# Side-chain replacements in a minibinder against 6-carboxy-5,6,7,8-tetrahydropterin synthase

The starting design is a 78-residue minibinder that lays its first strand alongside a strand of its target, 6-carboxy-5,6,7,8-tetrahydropterin synthase from the Parcubacteria group, and rests a helix on the adjoining surface. All structures and binding effects described here are computed rather than measured.

Target sequence: MKAVYLTKRFHFESAHRMLNTNFSEAENDEYFGKCQNVHGHNYVLEVTVAGIIDPEKGYFVNLHDLLSDIQNKVIDKIDHQYLNDILPGCKNKPVTIEVVSRWIWNNLNKELPQYNFYKLRLWETPDNSVEIYK

Starting design: GLLPLLPPNVWYAMEIEHRGYKVIVFRDSDGKYDFMIFDKNGKKRYFSPKDESDDEDDVLFRMRIVLKKIIKEDERKQ

Binder residues 13, 15, 17 and 19 form backbone hydrogen bonds along target residues 127–133, while binder M14 and I16 pack against target E98 and V130. On the binder helix, E56 and D57 pair with target R102, R64 pairs with target E98, and F61 meets the target's aromatic F23, Y31 and F32. Each round modifies the parent sequence, the best design up to that point, and is compared with it.

## Round 1: A13->K/L60->K

With A13->K/L60->K, the modelled interaction gets much weaker. Binder K13 rests on target Y133 but loses alanine's backbone hydrogen bond to it. K60 still touches target E98, while the salt bridge from binder D57 to target R102 disappears. Added positive charge may be unwelcome near that arginine.

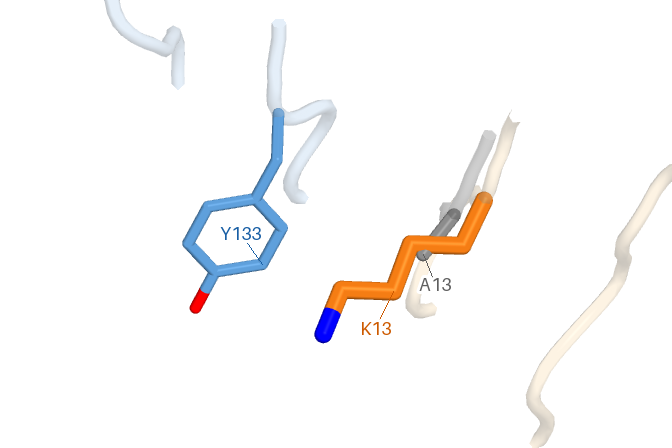
A13->K beside target Y133, with the old side chain gray, the new one orange and the target's residues blue. Throughout, dashed lines are the polar contacts of just the one model drawn; the text goes by what most predictions agree on, which may be fewer bonds.

## Round 2: E15->L/D57->Y

E15->L/D57->Y is predicted to strengthen binding. Leucine keeps the backbone bond to target E131 and packs against it, removing a probable repulsion between glutamates. Tyrosine trades the salt bridge with target R102 for nonpolar contact with target V99. Either could supply the gain, and both enter the parent sequence.

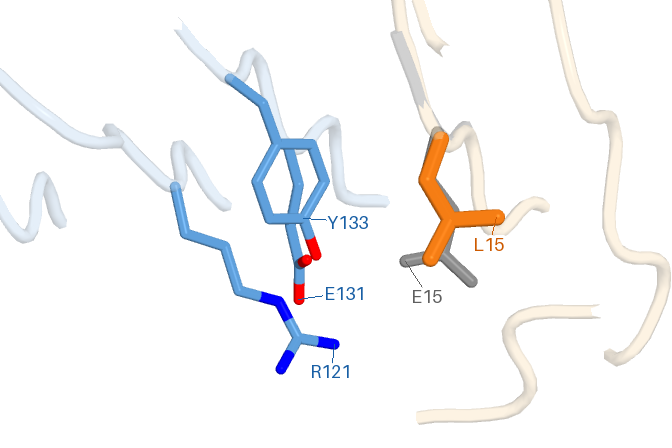
E15->L with target R121, E131 and Y133.

## Round 3: F61->A/R64->Q

Predicted binding weakens sharply with F61->A/R64->Q, and no reliable binding arrangement emerges. Alanine is too small to cover the target's aromatic patch, and glutamine cannot reproduce the salt bridge to target E98, so two likely anchors go together.

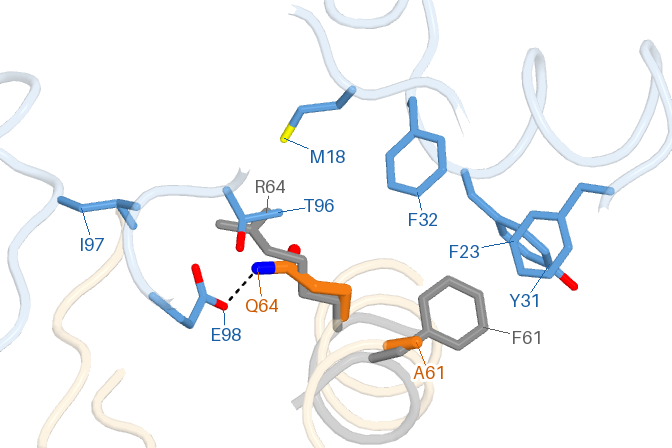
F61->A and R64->Q with target F23, Y31, F32 and E98.

## Round 4: K32->L/F61->L

The modelled interaction gets stronger with K32->L/F61->L. Binder position 32 has no persistent target contact before or after. L61 retains target F23 and F32 but releases Y31, while binder I65 now reaches target F23. A smaller hydrophobic residue may let the helix settle better, although an indirect effect of L32 remains possible. Both are carried forward.

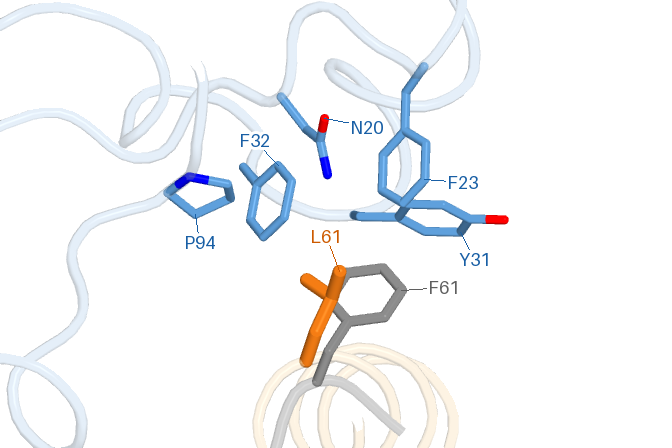
F61->L with target F23, Y31 and F32.

## Round 5: Y12->D/I16->T

Y12->D/I16->T is predicted to weaken binding, so the parent sequence stands. Binder D12 forms a salt bridge with target R102, where tyrosine had no lasting contact, and T16 adds a hydrogen bond to target E98. These gains may not repay the cost of removing water from polar groups, and binder L15 also loses its packing on target E131.

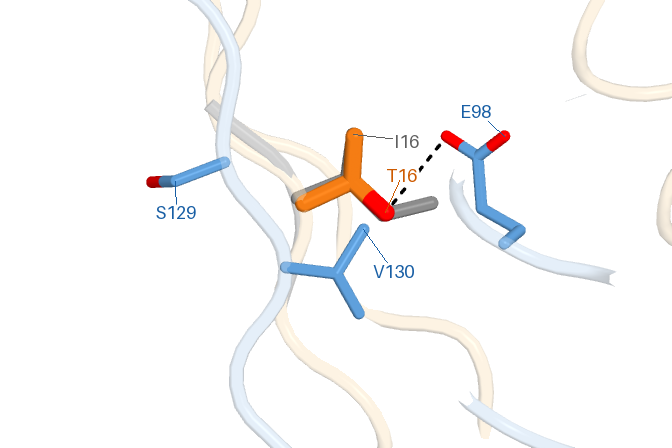
I16->T with target E98, S129 and V130.

## Round 6: E17->H/L60->I

Predicted binding is essentially unchanged by E17->H/L60->I, and neither is kept. Histidine gives up the salt bridge to target R121 but hydrogen-bonds to target E131 and preserves the backbone bond to target S129, plausibly an even exchange. Isoleucine meets target E98 as leucine did.

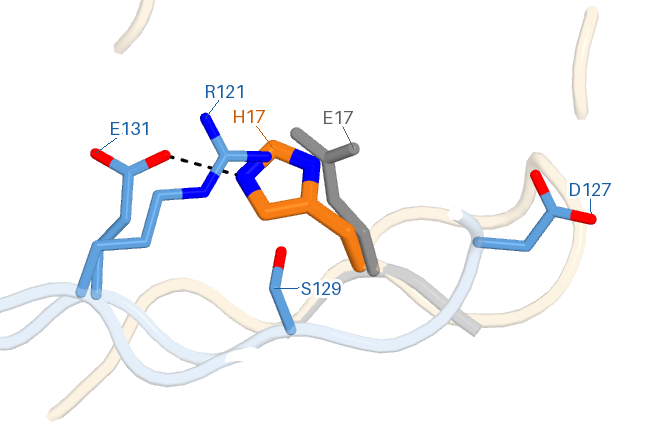
E17->H with target R121, S129 and E131.

## Round 7: E17->H/K68->H

E17->H/K68->H leaves the modelled interaction about as strong as before. Binder H17 again switches from target R121 to E131. H68 hydrogen-bonds to target E30 and packs on target Y31, which lysine only grazed, but binder L61 loses target F32. The new contacts bring no net advantage.

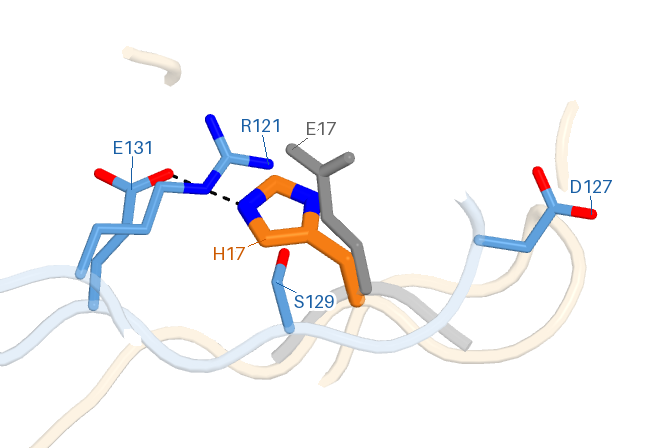
E17->H among target R121, D127, S129 and E131.

## Round 8: I16->T/I65->M

For I16->T/I65->M, the prediction is much weaker binding. Threonine again bonds to target E98, and methionine keeps isoleucine's contacts with target F23 and Y31. Binder R64 loses target M18, while binder K72 gains a salt bridge to target E30. These modest shifts do not explain so large a drop.

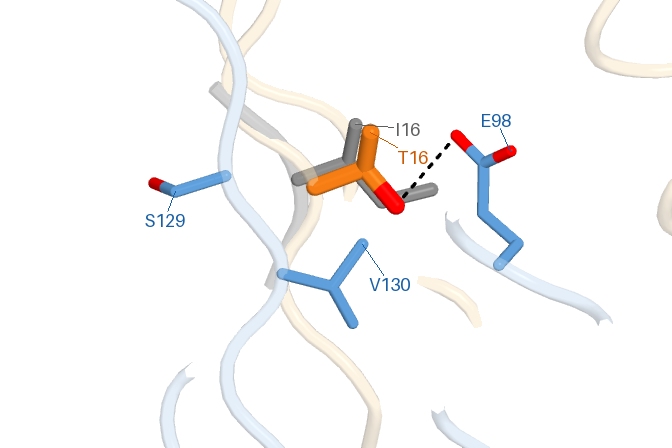
I16->T beside target E98 and V130.

## Round 9: I16->T/E17->H

The modelled interaction holds roughly steady with I16->T/E17->H, and the parent sequence stays. Binder T16 bonds to target E98 while retaining V130, and H17 bonds to target E131. Threonine is therefore tolerable in some combinations and cannot simply be blamed for the earlier losses.

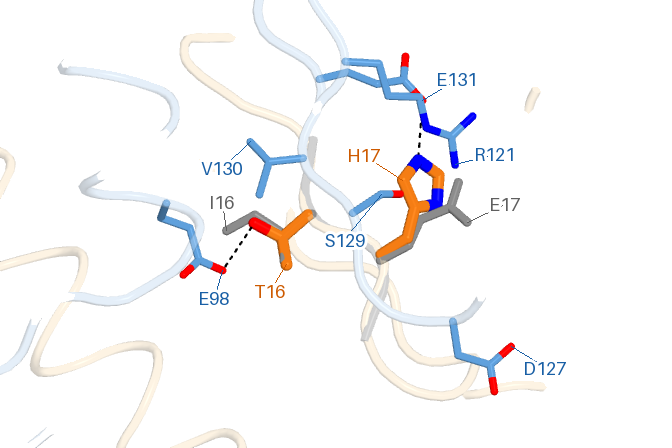
I16->T and E17->H with target E98, R121, V130 and E131.

## Round 10: Y57->Q/L61->R

Y57->Q/L61->R is predicted to weaken binding greatly, leaving the binder's placement uncertain. In the parent sequence, Y57 packs on target K93 and V99 and bonds to the backbone of target P94. Glutamine offers less nonpolar surface, and arginine would bring a charge against target F23 and F32, probably a poor match.

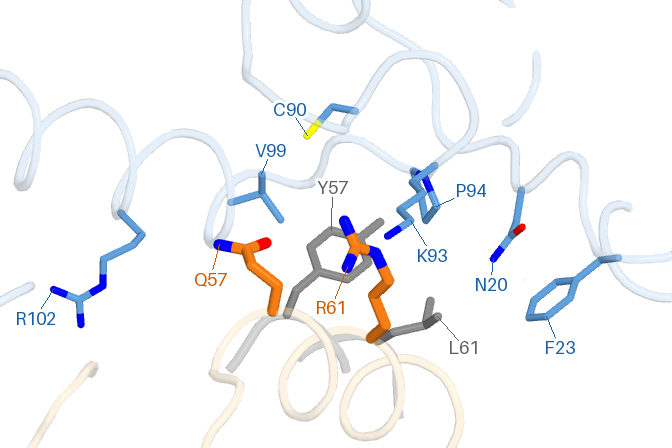
Y57->Q and L61->R with target F23, K93, P94 and V99.

## Round 11: E17->H/I65->M

Little changes in predicted binding with E17->H/I65->M, which is not retained. Histidine bonds to target E131 as before, and methionine covers target F23 and Y31. Binder T16 and M65 are thus each tolerated alongside H17, yet fare badly together, suggesting that their effects depend on context.

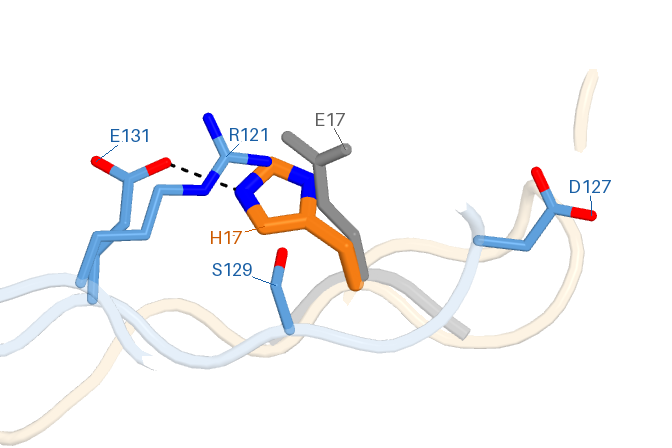
E17->H near target R121 and E131.

## Round 12: I16->K/L60->M

The modelled interaction gets far weaker with I16->K/L60->M, and the complex has no dependable geometry. Both original residues pack on target E98, with I16 also against target V130. Methionine is a conservative replacement, so burying a long, charged lysine is the likelier problem, despite the nearby glutamate.

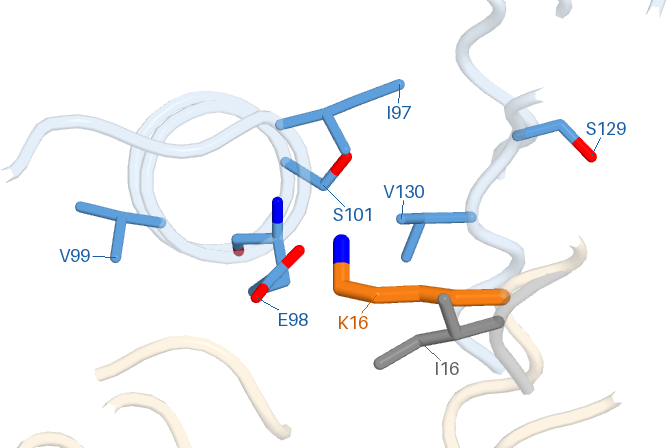
I16->K, laid onto the parent's pose, with target I97, E98 and V130.

## Round 13: A13->P/Y57->A

A13->P/Y57->A weakens the modelled interaction. Proline packs on target Y133 and makes a backbone bond there, replacing alanine's bond to target R102. Binder A57 loses the tyrosine's hold on target K93, P94 and V99, a plausible cause, although proline may also strain the strand.

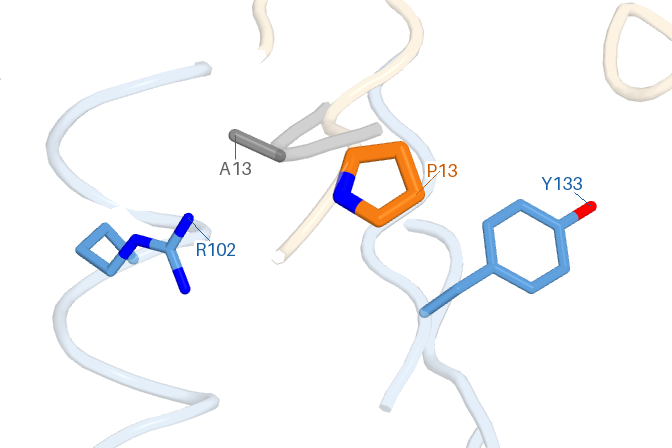
A13->P with target R102 and Y133.

## Round 14: E56->I/I65->L

Binding is predicted to weaken markedly with E56->I/I65->L. Binder I56 still touches target R102 but cannot form the salt bridge, and L65 keeps target Y31 while losing F23. Both charge pairing and side-chain shape may contribute.

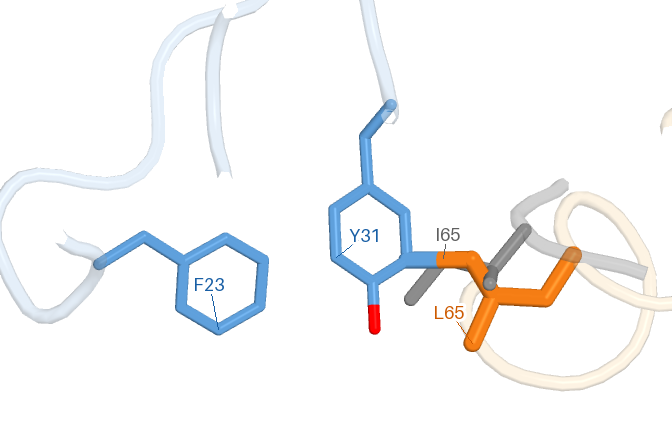
I65->L with target F23 and Y31.

## Round 15: E17->D/R64->Y

With E17->D/R64->Y, the modelled interaction gets weaker. The shorter aspartate keeps its backbone bond but no longer pairs with target R121. Tyrosine packs on target M18, F32 and T96 but forfeits the salt bridge to target E98. Since H17 variants tolerate losing the R121 pairing, the loss of binder R64 is the stronger suspect.

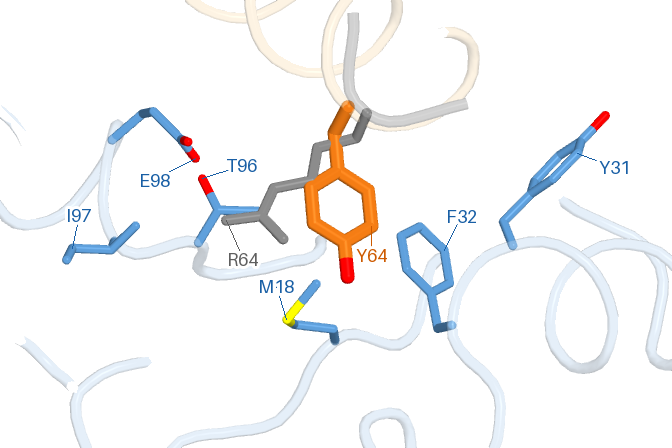
R64->Y with target M18, F32, T96 and E98.

## Round 16: L60->F/L61->Y

Weaker binding is predicted for L60->F/L61->Y. Binder F60 extends to target V99, and Y61 bonds to target N20 and touches P94 while leaving F32. Binder E56 and R64 lose packing on target R102 and M18, respectively, so the larger rings may displace the helix.

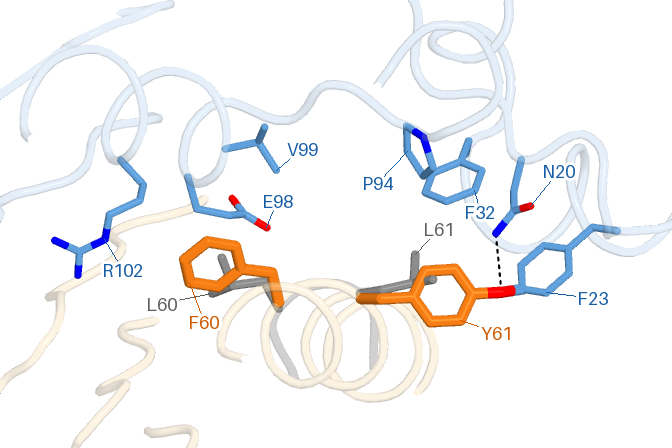
L60->F and L61->Y with target N20, F23, P94 and V99.

## Round 17: E56->R/K69->R

E56->R/K69->R makes the modelled interaction much weaker, with no trustworthy docked structure. Binder K69 only skims target E30, and arginine preserves its charge. Reversing the charge at binder position 56 probably matters more, since it would turn attraction to target R102 into repulsion.

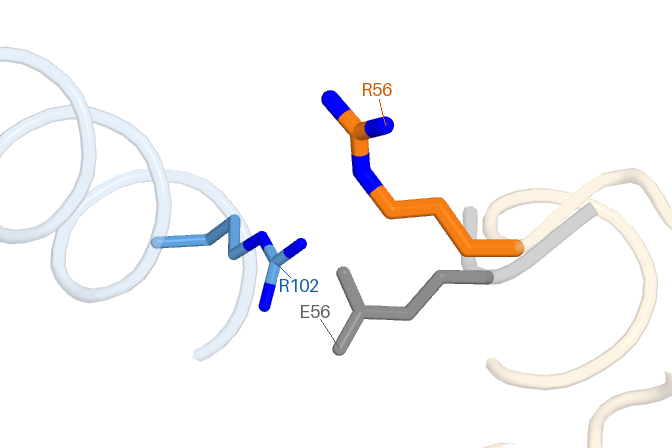
E56->R beside target R102.

## Round 18: E17->Y/K68->L

E17->Y/K68->L has no appreciable effect on predicted binding and is not adopted. Tyrosine replaces the salt bridge with packing on target R121 and a hydrogen bond to target E131, maintaining the backbone pairing. Leucine, like lysine, scarcely reaches the target.

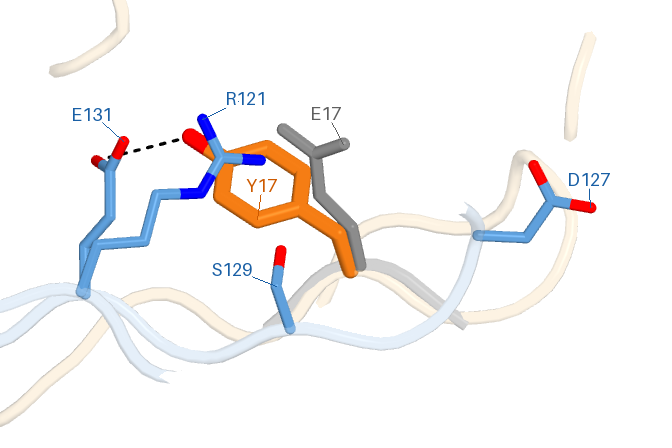
E17->Y with target R121, S129 and E131.

## What the predictions favor

The best design overall comes from round 4. It carries E15->L/K32->L/D57->Y/F61->L, has a confidently modelled interface, and is predicted to bind more strongly than the starting design.

Final design: GLLPLLPPNVWYAMLIEHRGYKVIVFRDSDGLYDFMIFDKNGKKRYFSPKDESDDEYDVLLRMRIVLKKIIKEDERKQ

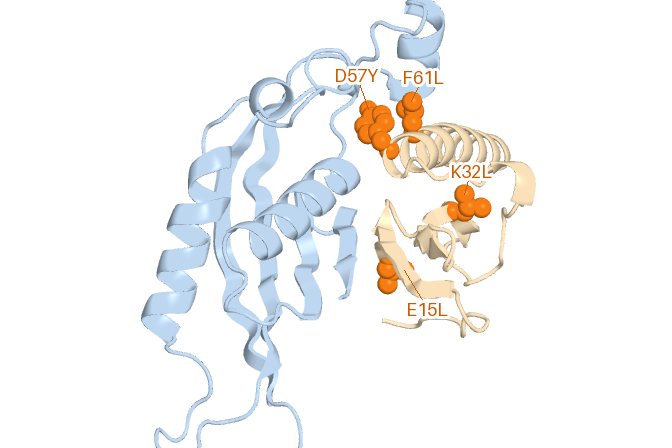
The final complex, with the target pale blue, the binder pale orange and side chains that differ from the start as orange spheres.

Because the replacements come in pairs, individual preferences remain inferences. The predictions favor a binder strand paired with target residues 127–131, with hydrophobic M14 and I16 against target V130 and an uncharged L15 beside target E131. Binder position 17 accepts glutamate, histidine or tyrosine, and position 68 is similarly permissive.

On the binder helix, they favor an acidic residue at 56 for target R102, arginine at 64 for target E98, and tyrosine at 57 over target K93 and V99. Medium-sized aliphatic residues suit binder positions 60, 61 and 65, the latter two facing the target's aromatic patch. The changes to avoid are positive charge at binder positions 16, 56, 60 or 61, alanine at 57 or 61, and aromatic rings at both 60 and 61. Extra polar contacts do not reliably improve predicted binding, and preserving this packing and the helix's salt bridges appears to matter more.